Engineer: The target is a WXG100 family type VII secretion target from Streptomyces: MGGHDDEKLVDSPLYADLARLRQSVAGQQDHIAATLDRAASDMGGGGVWEGPVAKTFASEVEGRKGEVHRLAQEIVDAVDAVLSRTPEQVPLSQAQLYRRAV

The starting nanobody, numbered sequentially along its chain, is: QVQLVESGGGLVQAGGSLRLSCAASGITIRFAIMAWYRQDPGKQRALVARIFGKGRTTYDDSVKGRFTISRDNAKNTVHLQMNSLKPEDTAVYYCNARDYVNGEDYWGQGTQVTVSS

Modelled complex:
């Protein structure tokens, strides 16, 4: 502890909110990828998906998965940069100010 | 669900070393404050070492210089390197996680450390 007037530290609600956001984005990326995989599988599931239409659809699905991955990674990286600069613990007064600002 | 599983405890002679491990599942320790506690028979659990998500550590005075807490976020594990062990270090050691994402505290089952003279 620094000085005799130091306020007790509590968990930072901003850090917690950023951590939850980061994990939510990662989970949504996984969900979208899994949904696209199921859609691609359903197109081929009956054994009738042949020829140029099936190949075009499969290529489009892989392209969209790549786009989702890239965009989600950009958001995660931005949140990680803010997390790296955000204290895990803050004075109680600072935590209370954050919660009022919502 | 969330599980913390300790390992690495056992019997060791005084002056020896042990390395405790805690494997977490159901949470990511990157967003948790991880800690080791000890419990002596008939007493409440006492903090031994704590490591924050960004790597800052704190130690009980009795173990400073002898114990080192560390984390491996890729393997989702936390460790306690226990050197220069004394009979007084004999206890059940528990892994604890305070998880920012779920807002909960979690505990492992404990691992026995016994230091003989």
């Amino acid at each position: 502890m620094g000085g005799h007037d130091d306020e007790k530290l509590v968990d930072s609600p901003l850090y917690a909110d950023l951590a939850r956001l980061r994990q939510s984005v990662a989970g949504q990326q996984d969900h979208i990828a899994a949904t696209l995989d199921r859609a691609a599988s359903d197109m081929g599931g009956g054994g009738v998906w042949e020829g140029p239409v099936a190949k075009t659809f499969a290529s489009e699905v892989e392209g969209r998965k790549g786009e989702v991955h890239r965009l989600a990674q950009e958001i995660v990286d931005a949140v990680d940069a803010v997390l790296s600069r955000t204290p895990e613990q803050v004075p109680l007064s600072q935590a209370q100010l954050y919660r009022r600002a919502v | 669900q969330v599980q913390l599983v300790e390992s690495g405890g056992g019997l060791v002679q005084a002056g020896g070393s042990l390395r405790l491990s805690c494997a977490a599942s159901g949470i990511t320790i990157r967003f948790a404050i991880m800690a080791w506690y000890r419990q002596d028979p008939g007493k409440q659990r006492a903090l031994v070492a704590r490591i924050f998500g960004k790597g800052r550590t704190t130690y009980d005075d009795s173990v400073k210089g002898r114990f080192t807490i560390s984390r491996d976020n890729a393997k989702n594990t936390v460790h306690l390197q226990m050197n220069s062990l004394k009979p007084e270090d004999t206890a059940v050691y528990y892994c604890n996680a305070r998880d920012y994402v779920n807002g909960e505290d979690y505990w492992g089952q404990g691992t026995q450390v016994t230091v003989s003279s």

Analyst: All structures and binding effects here are inferred by computation, not measured.

Engineer: What does F31Y+R98L do to the nanobody?

Analyst: Computed binding goes down sharply, and no reliable pose emerges. In the parent sequence, binder Phe31 in CDR1 rests against target Ala19, Arg22, Gln23 and Leu83, while Arg98 in CDR3 forms a salt bridge with target Asp11. Tyrosine may bring an awkward hydroxyl into that patch, and leucine cannot pair with an acid. Either could be responsible.

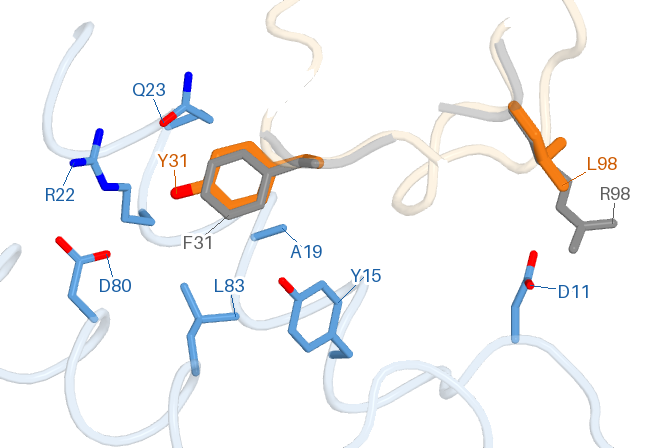
F31Y+R98L is overlaid on the parent's pose, with old side chains gray, new ones orange and target residues, including Asp11, Ala19 and Leu83, blue. Here and below, any dashes link polar atoms that lie close in one sampled model; only those that persist from model to model count as bonds in the text.

Engineer: What about R30L+F31Y+V101R?

Analyst: This mutant comes out far behind in the prediction, with no dependable placement. Leucine cannot keep binder Arg30's salt bridge to target Asp80. Binder Val101 lies against target Ala19 and Arg20, so an arginine there could meet charge repulsion. Tyr31 is again a suspect.

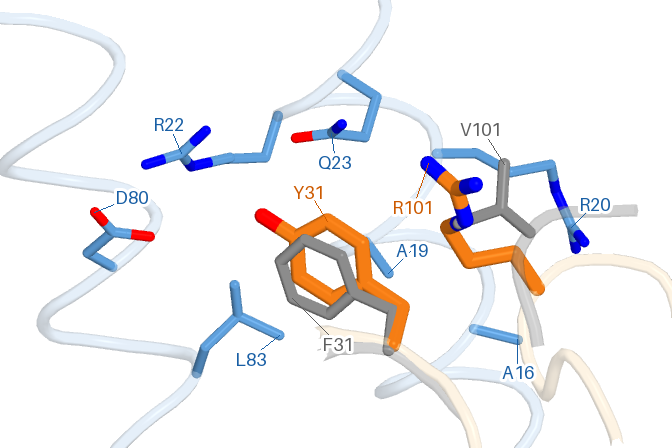
F31Y+V101R is overlaid on the parent's pose near target Ala19, Arg20 and Arg22.

Engineer: How does F52M+Y100F fare?

Analyst: It is a better predicted binder and becomes the parent sequence. Met52 in CDR2 covers target Glu88 and Gln89, as phenylalanine does. Binder Phe100 keeps the packing against target Asp11, Tyr15, Ala16 and Glu88 and the backbone hydrogen bond to Arg20, but gives up tyrosine's hydrogen bonds to Glu88 and Gln89. Target Tyr15 also trades contact with binder Lys54 for Phe31. Perhaps the hydroxyl's bonds do not repay the cost of shedding water, though the gain could equally come from the flexible methionine.

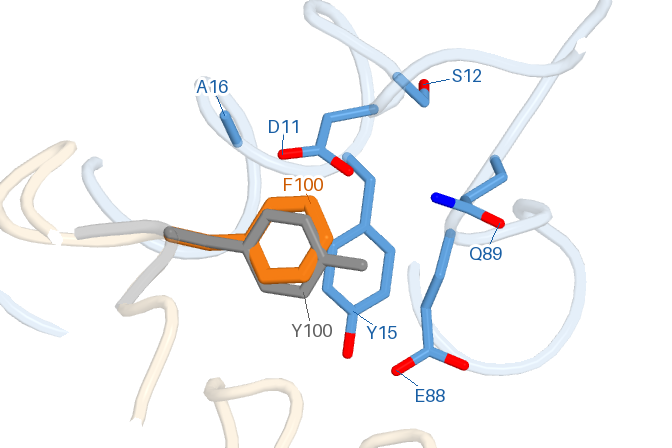
Y100F is shown with target Asp11, Tyr15, Ala16, Glu88 and Gln89.

Engineer: And F31Q+R98H+V101D on that parent?

Analyst: The combination is computed to be strongly unfavorable, leaving the pose uncertain. Glutamine replaces binder Phe31's broad nonpolar face with a polar group, and the usually neutral His98 is a poor salt-bridge partner for target Asp11. Binder Asp101 would put a charge where valine meets target Ala19. These possible costs cannot be separated.

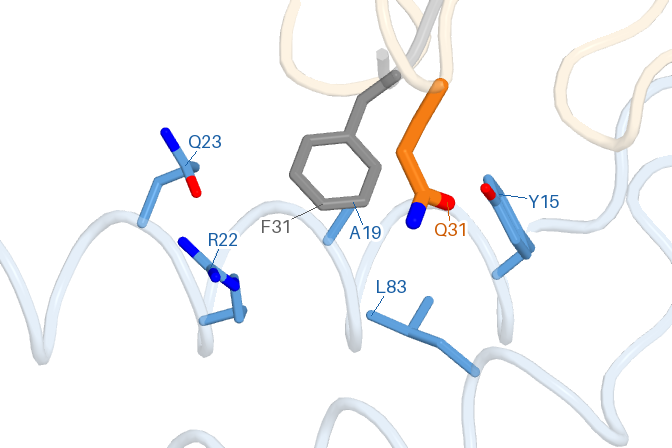
F31Q is overlaid on the parent's pose beside target Tyr15, Ala19 and Leu83.

Engineer: What happens with F31Y+G53L+F100Y?

Analyst: It is a much poorer predicted binder, without a trustworthy pose. Binder Gly53 makes a backbone hydrogen bond with target Glu88, and leucine might crowd that close approach. The other changes add hydroxyls to both binder rings, although Tyr100 is compatible with a defined pose in the starting design.

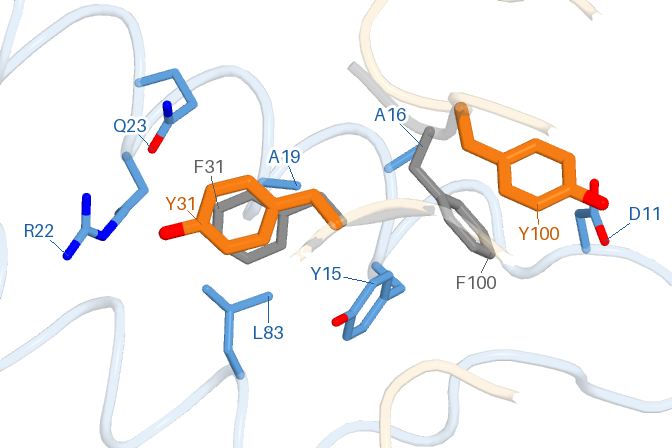
F31Y+F100Y is overlaid on the parent's pose near target Asp11, Tyr15 and Ala19.

Engineer: Where does R30Y+F31S+K54Y land?

Analyst: Far behind in the prediction, with no clear bound arrangement. In the parent, binder Lys54 hydrogen-bonds to the backbone of target Leu83, Ser84 and Thr86, at a helix end where exposed carbonyls suit a positive amine. Tyrosine is unlikely to reproduce that. The mutant also lacks the binder's Arg30 charge and Phe31 ring, so several contacts are at risk together.

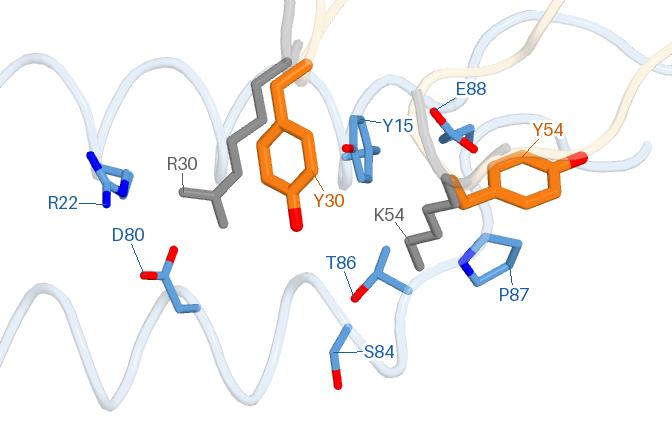
R30Y+K54Y is overlaid on the parent's pose with target Asp80, Ser84 and Thr86.

Engineer: What is the effect of M52S+K54N+F100L?

Analyst: Computed binding goes down. Binder Ser52 only grazes target Glu88. Binder Asn54 keeps the backbone bond to Glu88 but loses those at the helix end, probably for lack of reach. Binder Leu100 loses contact with target Ala16 and Arg20, and Val101 no longer packs against target Ala19. New contacts from binder Ile33 and Arg50 to target Gln89 apparently do not compensate.

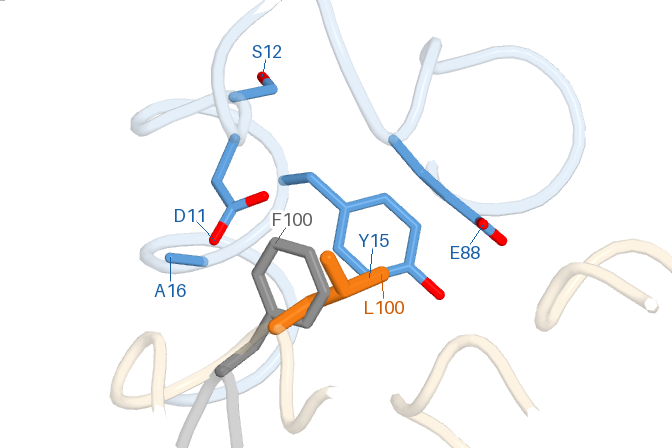
F100L is shown among target Asp11, Tyr15, Ala16 and Glu88.

Engineer: How about F31Y+M52F+R56A?

Analyst: This is computed to be highly unfavorable, and its placement is unresolved. Binder Arg56 has no consistent target contact, and Phe52 restores a starting residue. Suspicion therefore falls on Tyr31, whose hydroxyl may not fit between the target's helical segments. Every mutant carrying it so far fares badly, but none isolates it.

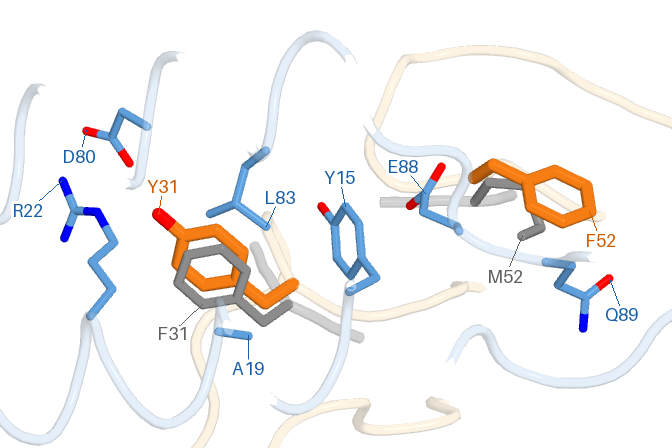
F31Y+M52F is shown with target Ala19, Leu83, Glu88 and Gln89.

Engineer: What does R30K+F31L+F100S give?

Analyst: A far poorer predicted binder, for which no pose is convincing. Lysine preserves the charge at binder position 30, but both rings touching target Tyr15 are gone. Leucine offers less surface and serine very little, so lost packing is a plausible cause.

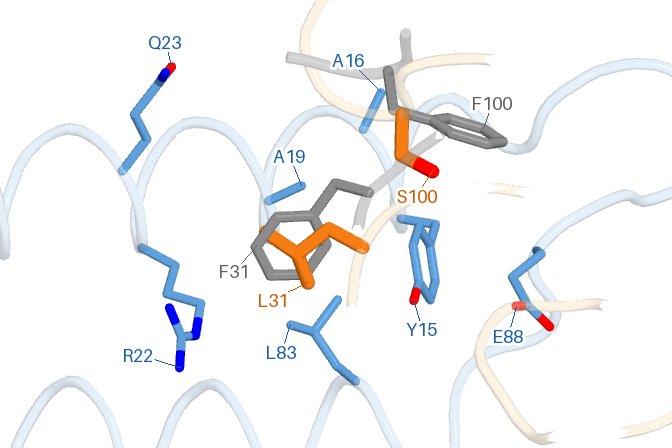
F31L+F100S is shown with target Tyr15, Ala16, Ala19 and Leu83.

Engineer: And R98H+V101I+N102S?

Analyst: Computed binding goes up, and this becomes the parent sequence, retaining Met52 and Phe100. Binder His98 replaces the salt bridge to target Asp11 with a hydrogen bond and packing. The larger Ile101 keeps valine's contacts and adds packing against target Arg20. Neither asparagine nor serine at binder position 102 steadily touches the target. Binder Lys54 regains target Tyr15, while Phe100 loses its contacts with target Ala16 and Arg20. A closer fit at 98 and 101 may explain the gain, but no single change can take the credit.

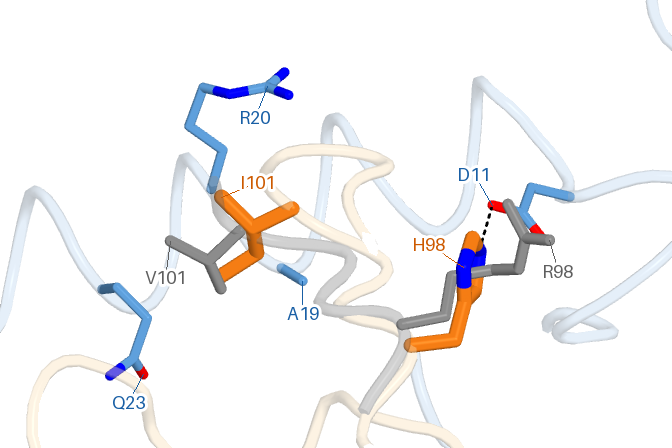
R98H+V101I is shown with target Asp11, Ala19 and Arg20.

Engineer: How does I33L+R50E+G53S compare with that parent?

Analyst: It comes out far behind in the prediction and cannot be placed reliably. In the parent, binder Ile33 only brushes target Gln89 and Arg50 has no stable contact, so direct contacts explain little. Serine might disturb a backbone shape that lets binder Gly53 bond to target Glu88, or the charge reversal might be unwelcome near that acid.

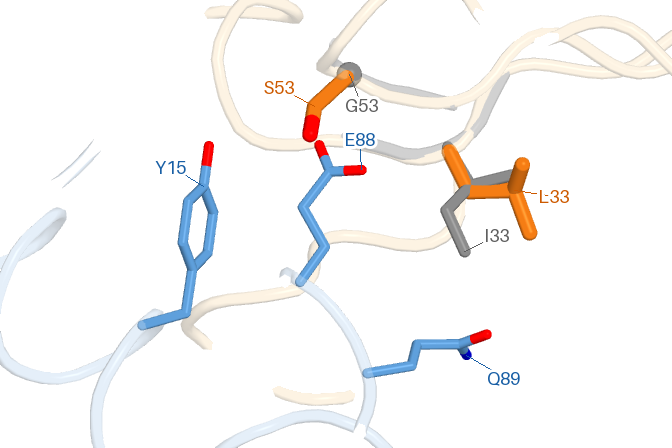
I33L+G53S is overlaid on the parent's pose near target Tyr15, Glu88 and Gln89.

Engineer: What comes of R30I+F31M?

Analyst: Computed binding goes down steeply. Binder Ile30 loses the salt bridge to target Asp80 and just skims Tyr15 and Arg22. Binder Met31 still meets target Ala19, Arg22 and Leu83, but not Tyr15 or Gln23. Removing the binder's positive charge near target Arg22 seems too small a relief to offset these losses.

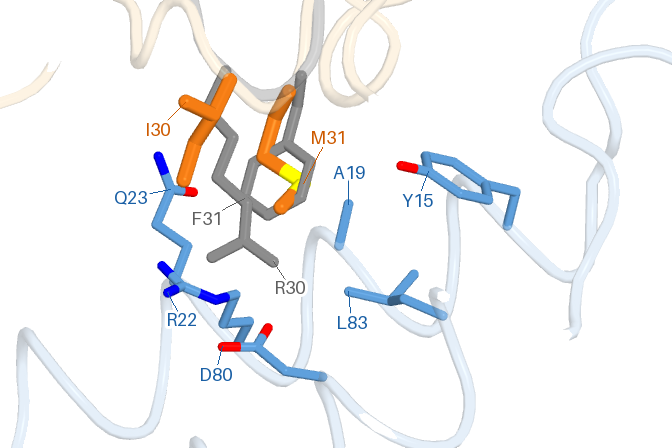
R30I+F31M is shown with target Ala19, Arg22, Asp80 and Leu83.

Engineer: What about F31L+M52H+K54Q?

Analyst: That mutant is a poorer predicted binder. Binder Leu31 reaches only target Ala19 and Arg22. Binder His52 gains a hydrogen bond to target Glu88 but loses Gln89. Binder Gln54 still bonds to the backbone of target Leu83 and Thr86, yet loses the bonds to Ser84 and Glu88 and the Tyr15 contact. Elsewhere, binder Thr28 and Arg30 gain hydrogen bonds to target Gln23 and Tyr15, respectively, and Arg30 is no longer close to target Arg22. The reduced packing and missing lysine charge may outweigh those gains.

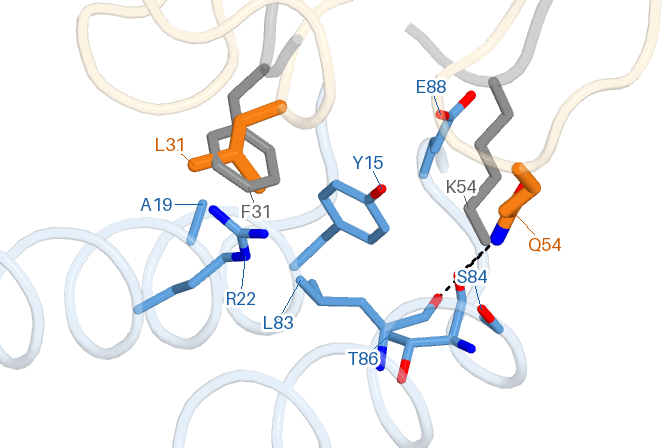
F31L+K54Q is shown with target Ala19, Arg22, Leu83 and Thr86.

Engineer: How does M52L+K54N+I101V do?

Analyst: It is computed to be unfavorable. Binder Leu52 holds target Glu88 but not Gln89, which binder Ile33 now contacts. Binder Val101 gives up packing against target Arg20, and Asn54 again keeps only the backbone bond to target Glu88. Both asparagine mutants suggest that reaching the helix end takes a longer side chain.

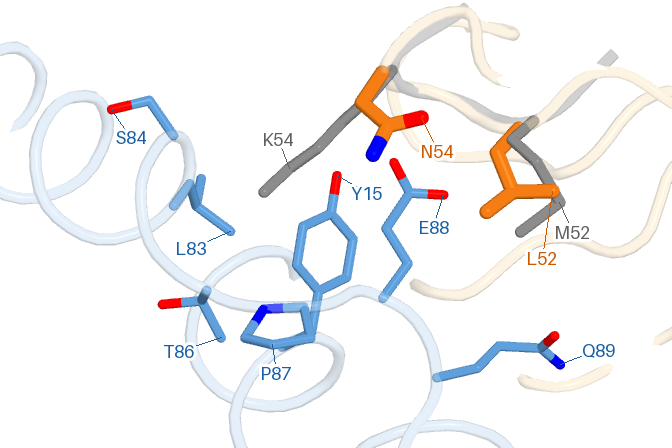
M52L+K54N is shown with target Leu83, Ser84, Thr86, Glu88 and Gln89.

Engineer: And T28V+R30L+F100I?

Analyst: In the prediction it falls far behind. Binder position 28 hardly meets target Gln23 with either residue. Binder Ile100 keeps phenylalanine's partners and adds target Ala16, while Ile33 gains target Gln89 and Lys54 loses target Tyr15. The clearest loss is the salt bridge to target Asp80, as binder Leu30 merely grazes target Tyr15. That points to Arg30, though the ring at 100 may matter too.

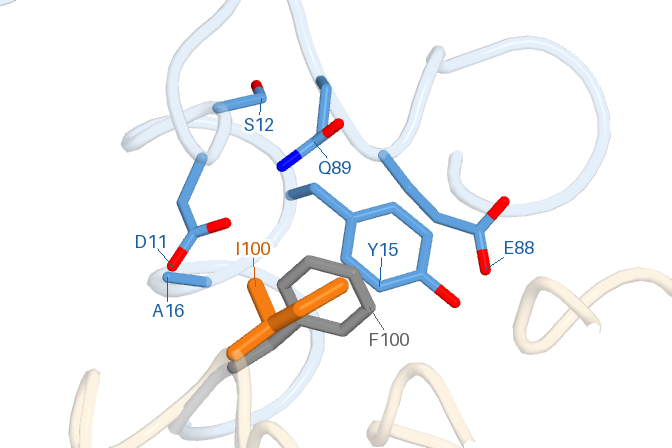
F100I is shown among target Asp11, Tyr15, Ala16 and Glu88.

Engineer: What does T28A+K54S+H98Y do?

Analyst: It makes a much poorer predicted binder, with no settled pose. Serine is probably too short to replace binder Lys54 at the target's helix end, and tyrosine may be too bulky where binder His98 meets target Asp11. Binder Thr28 has little contact to lose.

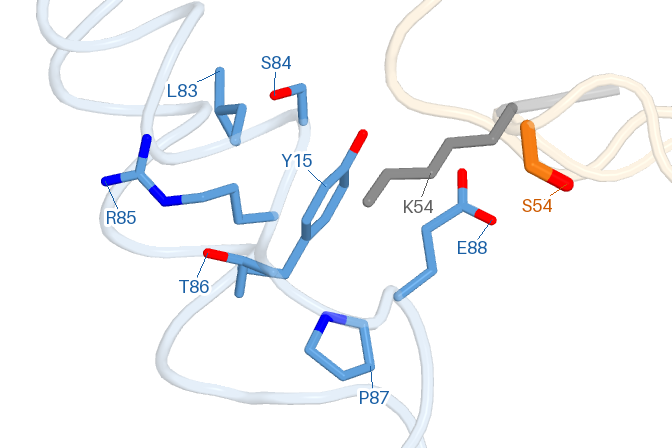
K54S is overlaid on the parent's pose beside target Leu83, Ser84, Thr86 and Glu88.

Engineer: Which design is best overall?

Analyst: The one carrying F52M+R98H+Y100F+V101I+N102S. It comes out far ahead of the start in the prediction, with moderate confidence in its modelled interface.

Its sequence is: QVQLVESGGGLVQAGGSLRLSCAASGITIRFAIMAWYRQDPGKQRALVARIMGKGRTTYDDSVKGRFTISRDNAKNTVHLQMNSLKPEDTAVYYCNAHDFISGEDYWGQGTQVTVSS

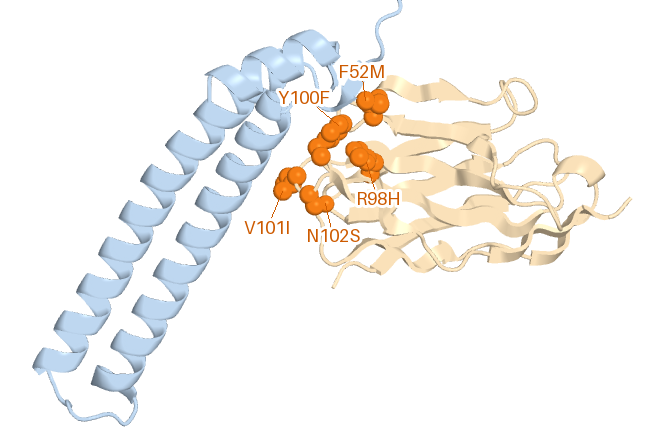
The whole final complex shows the target in pale blue and the binder in pale orange, with side chains that differ from the start as orange spheres.

Engineer: So what does this target want from a binder?

Analyst: In CDR1, the predictions favor Arg30 to pair with target Asp80, and the nonpolar ring of Phe31 against target Tyr15, Ala19, Arg22, Gln23 and Leu83. In CDR2, they favor a flexible Met52 across target Glu88 and Gln89, glycine at 53, and the long, positive Lys54 to reach the target backbone at Leu83, Ser84 and Thr86. In CDR3, they favor a hydrogen-bonding His98 at target Asp11, with hydrophobic Phe100 against target Tyr15 and Ile101 against target Ala19 and Arg20.

Because the changes come in groups, each preference is an inference. With that caution, the predictions argue against uncharged residues at binder position 30, replacing Phe31 even with tyrosine, adding a side chain at 53, and shortening or neutralizing Lys54.